# An antibody Fv against a helical face of an ABM domain

A tryptophan stands out on one helix of the target, an ABM domain-containing protein from Gammaproteobacteria. Around it lie an asparagine, a lysine and aspartates, with a hydrophobic patch beyond.

Target: MSILVQFQFNHAHENSQLIKDFFTEILPDTRSFDGNISAHLFQNSQVDKALVLYEEWQSEAHFKNYIGWRKDIGDFDRLGALLAQEPNISILSKEV

Starting Fv: VH: QVHLVQSGAEVKKPGASVKVSCKASGYTFTSHGMHWVRQAPGQRLEWMGWIFPGNGQTRYSQKFQDRVTITRDTSASTAYMELSSLRSEDTAVYYCALRDTELLFSSLAIWGQGTMVTVSS VL: DIVMTQSPDSLAVSLGERATINCKSSQNSSDSKKLLMVVAWYQQKPGQPPKLLFYWNFNRASGVPDRFSGSGSGTDFTLTISSLQAEDVAVYYCHQSNNTAQTFGGGTKVEIK

A model of the two together, with the target as the first chain:
Amino acid sequence: MSILVQFQFNHAHENSQLIKDFFTEILPDTRSFDGNISAHLFQNSQVDKALVLYEEWQSEAHFKNYIGWRKDIGDFDRLGALLAQEPNISILSKEV
Amino acid sequence: QVHLVQSGAEVKKPGASVKVSCKASGYTFTSHGMHWVRQAPGQRLEWMGWIFPGNGQTRYSQKFQDRVTITRDTSASTAYMELSSLRSEDTAVYYCALRDTELLFSSLAIWGQGTMVTVSS
Amino acid sequence: DIVMTQSPDSLAVSLGERATINCKSSQNSSDSKKLLMVVAWYQQKPGQPPKLLFYWNFNRASGVPDRFSGSGSGTDFTLTISSLQAEDVAVYYCHQSNNTAQTFGGGTKVEIK
């Protein structure tokens, strides 16, 4: 059963472009990873301009393998340097 | 409980090879990279490389890439590090290590007990 | 090629006093764009593997006493033990990680004066 994963990021305003550049660099590899359906970075167009990443995966197991891989290649070290705190991660099942 | 148990101490002659094993338990072996780090007596820790067991992808530090091979056996939940063309300066304790299996942002939190490799003529 | 430089190499501190360990990273702009990185700290006692103290710069690992704190910014990082205890005698390493390499500092040996 496919899932939608949402990452809500918490960062200083001056880091927004660096985070956009980071995901521009890495999302092609996300989209090529086994079980990925889609991956897109959005910006809240309203008050806080927060960055939000949405990823669709064939299963939670595919997502967990991907996250493990990203951790070990050091990309989350790079992302973490741009964040004030851990992102909020939600794993959502499609209901309709 | 996540556990890493390494093979026993080895004594080798210069020019030989050594293969150290690291048996993992308590987590999904294929979803977490296994790192190898060594420490010569009185020296700093040196990262050697890692393997992602789910797909077999490896990355090696530039210092070791010509001599190190990291492999895994997923059915045995075991990773291996082989270092060839041994020299006396390769005398060290060799560790396998993992990032935390639950935290998104972590560093090497879980370590094997270490394997002493002595290279002497 | 990032170098982690620790100071001092060794430190003797009386029980209950403050111990301060410094770590400075190099940044090599000649080979690539300036890279952001994160720092971790490790404690190592004789005959034991390293123990993680801090990750993601200032996040305390589980079970690490409150007397340990991390601070810093940019390329300069500090590990502080506010009131040294006998069990804190060890070698301390800083560590950096990015997507190309992982490197450790040379270590700082902390002893009781």

Every structure and outcome here is computed, and none has been tested experimentally. Numbering runs sequentially along each chain. Each step modifies the template, meaning the best design so far.

## The heavy-chain loops along the helix

We begin in the heavy chain, with isoleucine in place of Gly33, lysine in place of Leu103 and tyrosine in place of Leu104. The backbones of Gly33 and Leu103 hydrogen-bond to target Asp72 and Lys71 respectively, while Leu104 lies against target Ile67, Phe76, Pro87 and Ile89. Relative to the template, predicted association weakens sharply. No reliable pose emerges, so the cause is unresolved.

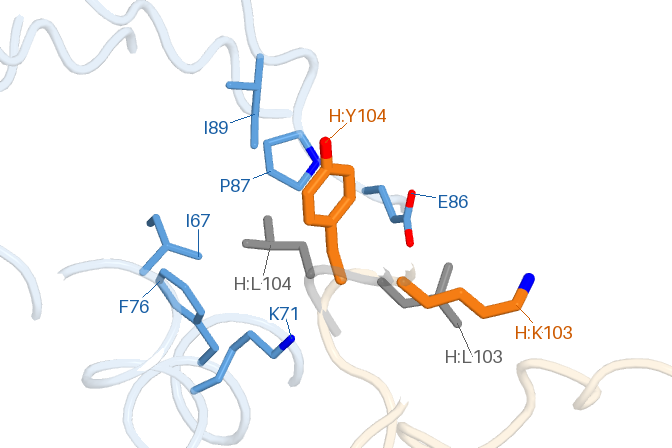
Heavy-chain Tyr104 and Lys103 overlaid on the template pose near target Lys71 and Phe76, with old side chains gray, new ones orange and target residues blue. The close-ups each come from a single predicted structure, whose polar contacts are dashed; the description keeps to bonds found in a majority of the models.

Next come asparagine in place of heavy-chain Ser31, which hydrogen-bonds to target Asn65, and proline in place of heavy-chain Thr101, which grazes target Lys71. Following these substitutions, predicted binding improves, and this becomes the template. Asn31 keeps the bond and also packs against Asn65, which heavy-chain Thr30 and Phe52 now reach too, although heavy-chain Arg59 loses its bond to target Ile73. The amide may fit more closely, or proline may stiffen CDR-H3.

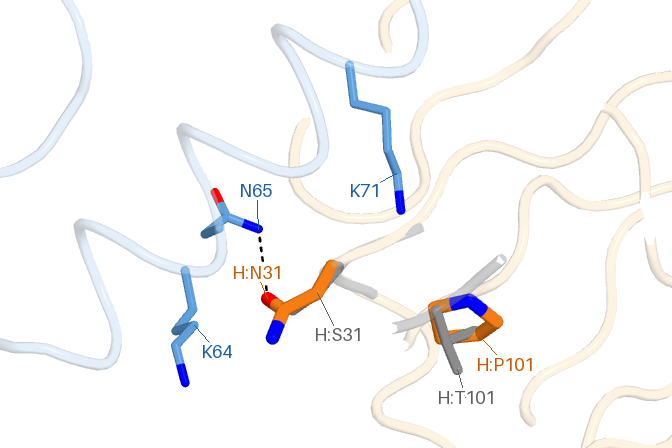
Heavy-chain Asn31 and Pro101 with target Asn65 and Lys71.

The third step puts methionine in place of heavy-chain Gly33, tyrosine in place of heavy-chain Arg99 and leucine in place of light-chain Val38. Gly33 bonds to target Asp72, Arg99 forms a salt bridge with target Asp77, and Val38 touches target Asp77 and Ala81. Modeling suggests much looser binding. The Fv cannot be placed confidently; added bulk and lost charge are both suspects.

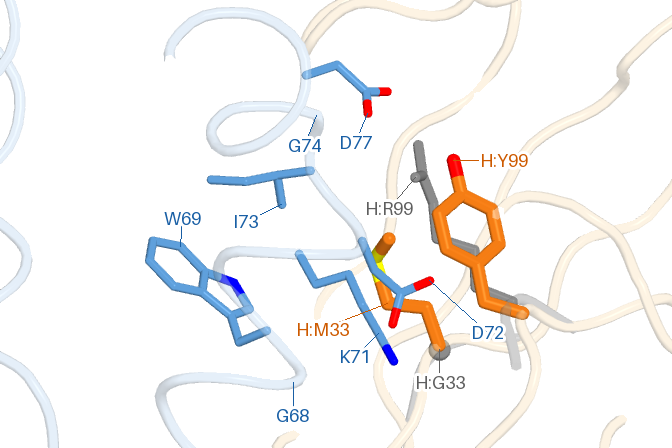
Heavy-chain Tyr99 and Met33 overlaid on the template pose near target Asp72 and Asp77.

Now we try serine in place of heavy-chain Asn31, the partner of target Asn65, and proline in place of light-chain Ala101, which has no steady contact. Evaluated together, they hurt predicted binding. Serine keeps the hydrogen bond, but the packing and the heavy-chain Thr30 bond disappear. That argues for asparagine, though the proline could contribute.

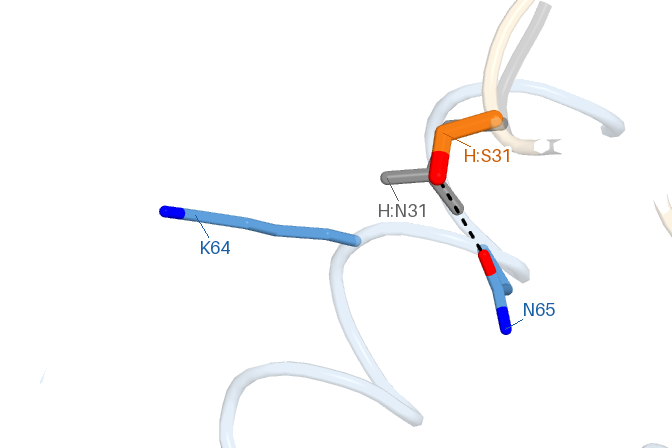
Heavy-chain Ser31 beside target Lys64 and Asn65.

The next step has arginine in place of heavy-chain Asn31, methionine in place of heavy-chain Gly33 and asparagine in place of light-chain Ser97. The old residues bond to target Asn65, Asp72 and Asp77 respectively. Binding is estimated to diminish greatly, and there is no trustworthy pose to say why.

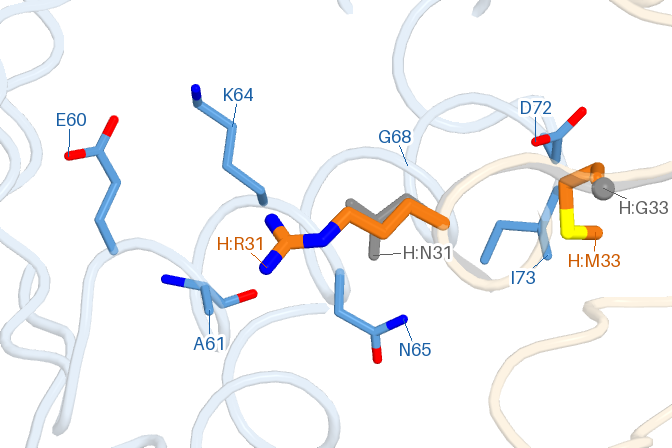
Heavy-chain Arg31 and Met33 overlaid on the template pose near target Asn65 and Asp72.

Then the heavy chain takes lysine in place of Asn31, serine in place of Asn55 and leucine in place of Arg59, at contacts with target Asn65, Trp69 (faintly) and Ile73. Here predicted binding suffers badly, again without a dependable pose. A long cation at position 31 might sit poorly near target Lys64, but that is conjecture.

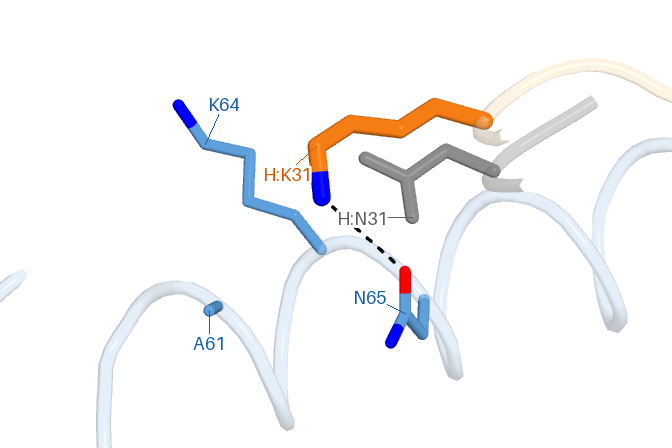
Heavy-chain Lys31 with target Lys64 and Asn65.

Another heavy-chain set puts glutamine in place of Asn31, valine in place of Gly33 and aspartate in place of Asn55, facing target Asn65, Asp72 and Trp69. Against the template, computed association is far weaker. The pose is too uncertain to separate their effects.

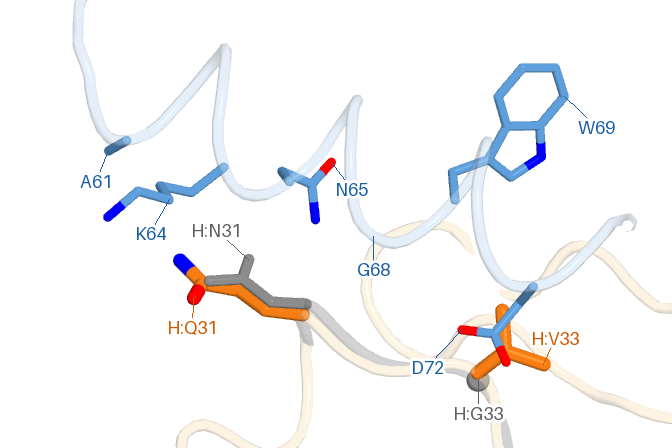
Heavy-chain Gln31 and Val33 overlaid on the template pose near target Asn65 and Asp72.

## The hydrophobic patch and the charges beside it

Still in the heavy chain, we have histidine in place of Gly33, tryptophan in place of Leu104 and lysine in place of Phe105. Gly33 bonds to target Asp72, and the other two cover target Phe76 and Pro87. After these substitutions, predicted binding is severely impaired. No convincing pose appears; crowding or a charge against the nonpolar patch could be responsible.

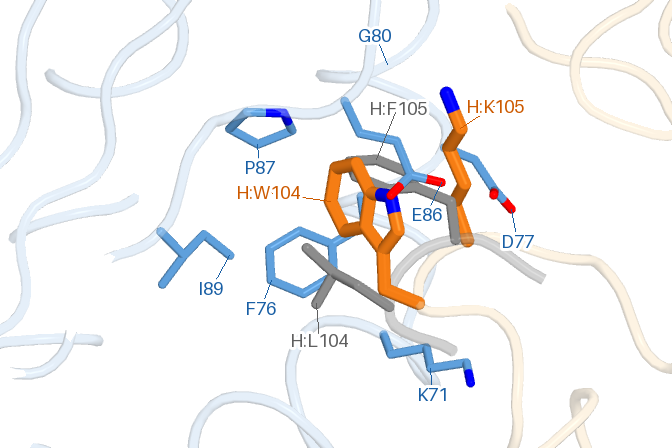
Heavy-chain Trp104 and Lys105 near target Phe76, Pro87 and Ile89.

The following step brings asparagine in place of heavy-chain Gly54, isoleucine in place of heavy-chain Leu104 and arginine in place of light-chain Asn59. Gly54 just brushes target Asn65, Leu104 packs against target Ile67, Phe76 and Pro87, and Asn59 makes no lasting contact. The modeled complex suggests tighter binding, so this becomes the template.

Asn54 bonds to and packs against Asn65, and Ile104 rests on target Phe76 and Ile89. Light-chain Arg59 reaches the backbone of target Ala84 and lies along Gln85, while light-chain Tyr55 gains a bond to target Glu86. The gain plausibly comes from engaging both edges of the site, though no single substitution can be credited.

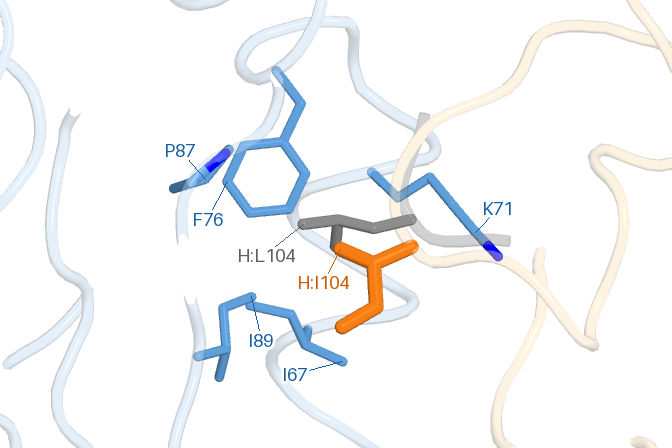
Heavy-chain Ile104 with target Phe76 and Ile89.

Next are serine in place of heavy-chain Phe105, histidine in place of light-chain Tyr55 and phenylalanine in place of light-chain Ser97. Phe105 covers the patch, while Tyr55 and Ser97 bond to target Glu86 and Asp77. In the evaluation, they hurt predicted binding badly. Ser105 bonds to Asp77, Phe97 only packs against it, and His55 loses hold. Heavy-chain Thr30 and Asn31 also release target Asn65, suggesting a disturbance across the interface.

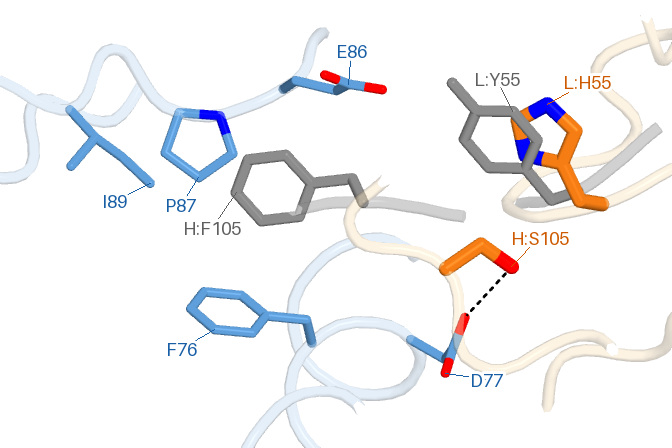
Heavy-chain Ser105 and light-chain His55 with target Phe76, Asp77 and Glu86.

The heavy chain now receives isoleucine in place of Gly33, tyrosine in place of Arg99 and arginine in place of Ser106. Gly33 bonds to target Asp72, Arg99 bridges to target Asp77, and Ser106 skims target Lys71 and Asp77. Estimated binding diminishes. Ile33 keeps the backbone bond and packs against target Trp69, so a side chain can fit here. Tyr99 hydrogen-bonds to Asp77, and Arg106 pairs with target Glu86. These gains may not repay the lost Asp77 salt bridge and the lost bond from heavy-chain Asn54 to target Asn65.

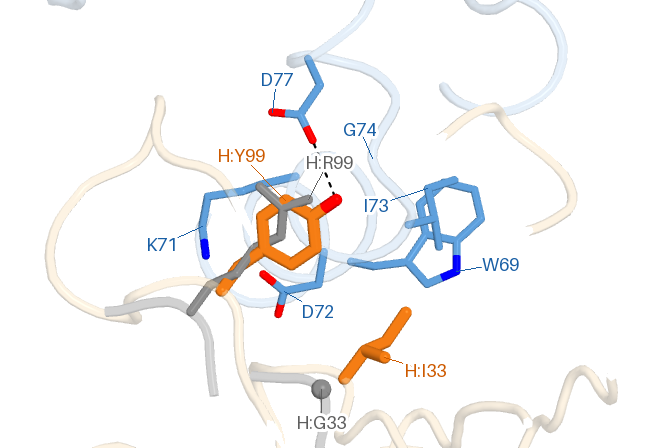
Heavy-chain Tyr99 and Ile33 with target Trp69, Asp72 and Asp77.

We return to serine in place of heavy-chain Phe105, on the patch, now with alanine in place of light-chain Ser97, which bonds to target Asp77. Predicted binding is essentially unaffected, and the template stays. Ser105 bonds to Asp77 as Ala97 lets go, perhaps compensating. The ring is thus dispensable in this pairing, which points to light-chain His55 or Phe97 in the earlier loss.

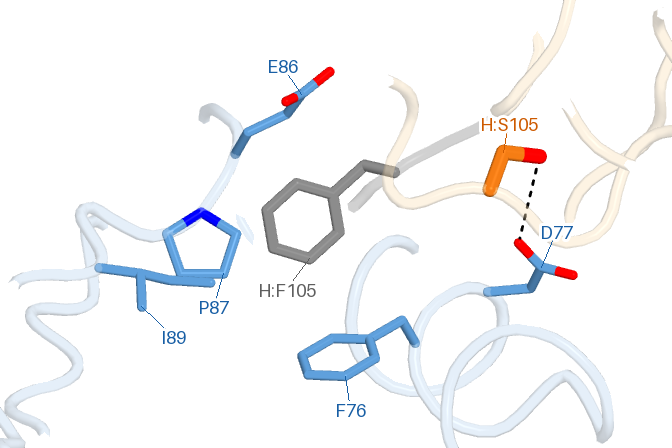
Heavy-chain Ser105 with target Phe76 and Asp77.

Two heavy-chain reversions follow: serine in place of Asn31, against target Asn65, and leucine in place of Ile104, against target Phe76 and Ile89. Relative to the template, predicted association weakens. Leucine trades Phe76 for target Ile67. Serine still bonds to Asn65, but heavy-chain Thr30 and Asn54 no longer do, so Asn31 may help organize that cluster.

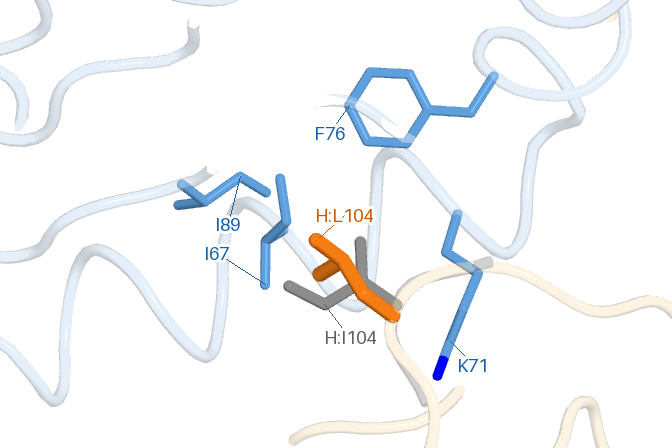
Heavy-chain Leu104 with target Ile67, Phe76 and Ile89.

## Around target Lys71 and Trp69

Here we have glutamate in place of heavy-chain His32, which hydrogen-bonds to target Lys71, and aspartate in place of heavy-chain Pro101, which grazes it. With these substitutions, computed binding is impaired. Glu32 forms a salt bridge with Lys71 but also sits near target Asp72, while Asp101 remains marginal. Repulsion, or loss of the proline's rigidity, may outweigh the new bridge.

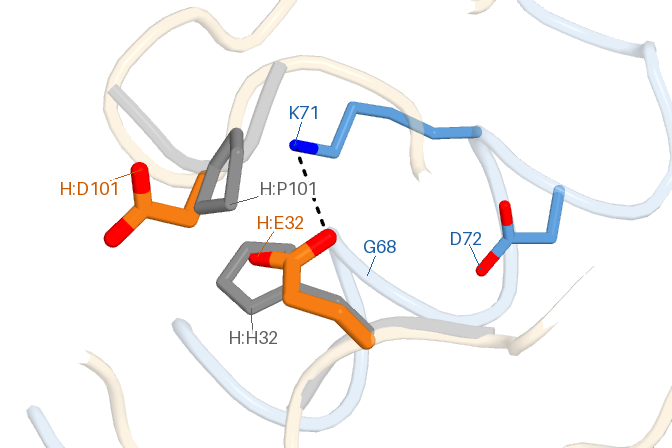
Heavy-chain Glu32 and Asp101 with target Lys71 and Asp72.

Then come tyrosine in place of heavy-chain Phe52, phenylalanine in place of light-chain Leu36 and glycine in place of light-chain Tyr55. Phe52 lies on target Asn65, Gly68 and Trp69, Leu36 touches target Leu82, and Tyr55 bonds to target Glu86. The model suggests far looser binding. Tyr52 adds hydrogen bonds and Phe36 reaches target Leu18, but the Glu86 bond vanishes and heavy-chain Thr30 and Asn31 leave Asn65. Those losses probably dominate.

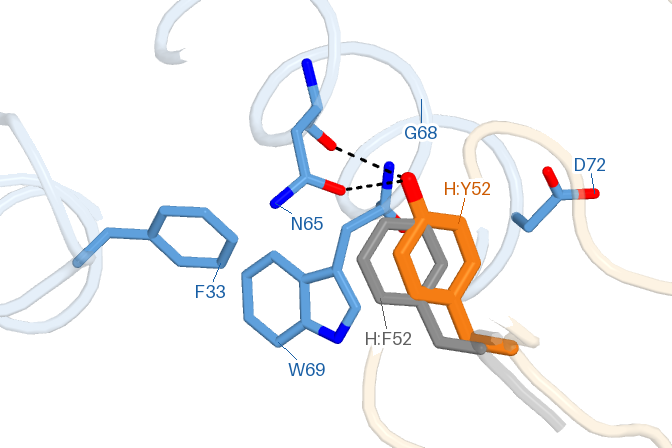
Heavy-chain Tyr52 with target Asn65, Gly68 and Trp69.

Another step puts lysine in place of heavy-chain His32, tryptophan in place of heavy-chain Pro101 and tyrosine in place of light-chain Leu36. The first two positions meet target Lys71, the third target Leu82. The combination hurts predicted binding greatly. The pose shifts: Lys32 bonds to target Asn65, Trp101 brushes target Lys64, and Tyr36 moves to target Gly80. Bulk, or repulsion from Lys71, may displace the Fv.

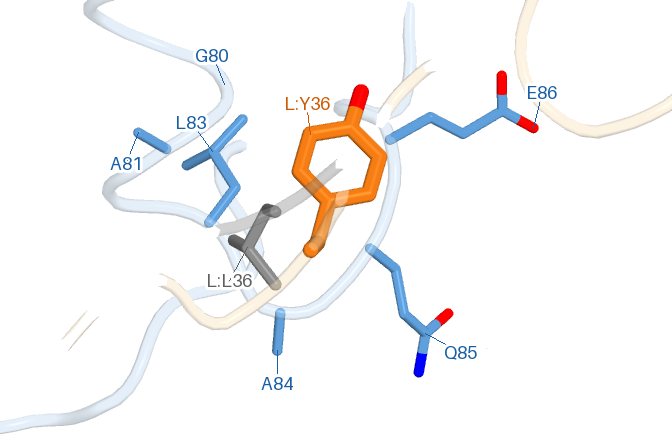
Light-chain Tyr36 near target Gly80 and Ala81, with the old binder overlaid on the new pose.

We also try alanine in place of heavy-chain Phe52, which covers target Asn65, Gly68 and Trp69, and phenylalanine in place of light-chain Tyr55, the partner of target Glu86. Estimated binding falls steeply. Neither new residue holds a steady contact, and the Asn65 cluster frays, although light-chain Arg59 picks up Glu86. The missing ring and the missing hydroxyl could both matter.

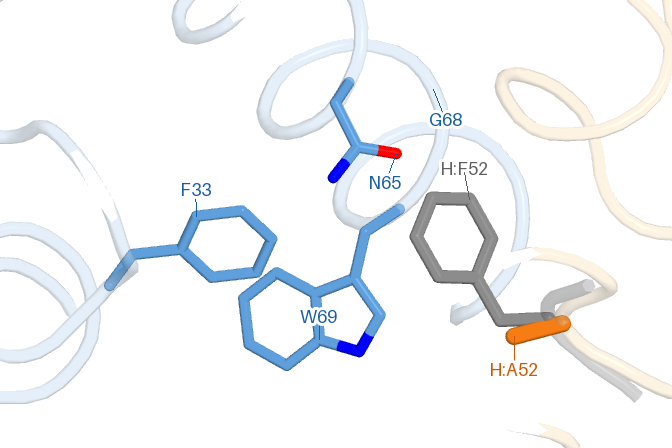
Heavy-chain Ala52 with target Asn65 and Trp69.

## What the site asks of a binder

The best design comes from the ninth step and carries heavy-chain Asn31, Asn54, Pro101 and Ile104 with light-chain Arg59. It is predicted to bind far better than the start, with moderate confidence in its interface.

Final Fv: VH: QVHLVQSGAEVKKPGASVKVSCKASGYTFTNHGMHWVRQAPGQRLEWMGWIFPNNGQTRYSQKFQDRVTITRDTSASTAYMELSSLRSEDTAVYYCALRDPELIFSSLAIWGQGTMVTVSS VL: DIVMTQSPDSLAVSLGERATINCKSSQNSSDSKKLLMVVAWYQQKPGQPPKLLFYWNFRRASGVPDRFSGSGSGTDFTLTISSLQAEDVAVYYCHQSNNTAQTFGGGTKVEIK

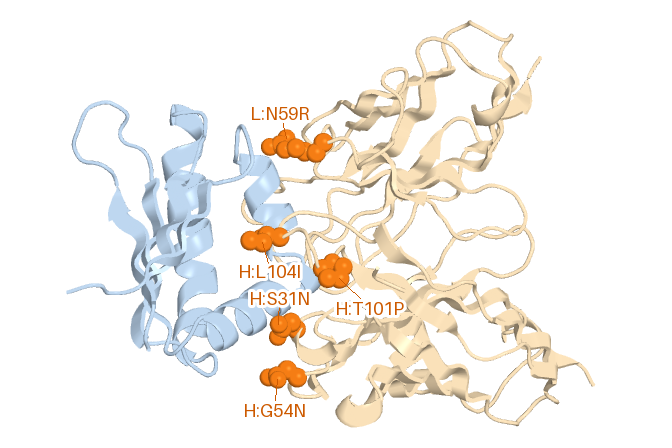
The final complex, target pale blue and binder pale orange, with side chains changed from the start as orange spheres.

Because substitutions always come in groups, individual preferences remain inferences. Along the helix, the predictions favor compact amides at heavy-chain 31 and 54 around target Asn65, and aromatic heavy-chain Trp50 and Phe52 against target Trp69. For target Lys71, Asp72 and Asp77, they favor keeping heavy-chain His32, Gly33 and Arg99, with a small hydrogen-bond donor such as light-chain Ser97 near Asp77.

On the target's Phe76–Ile89 patch, they favor an aliphatic residue at heavy-chain 104, while Phe105 appears replaceable. Along the target's Ala84–Glu86 loop, they favor light-chain Tyr55 and Arg59. They disfavor long side chains at heavy-chain 31, charge at 32, anything larger than glycine at 33, aromatics at 104 or light-chain 36, and new contacts gained at the expense of the cluster around target Asn65.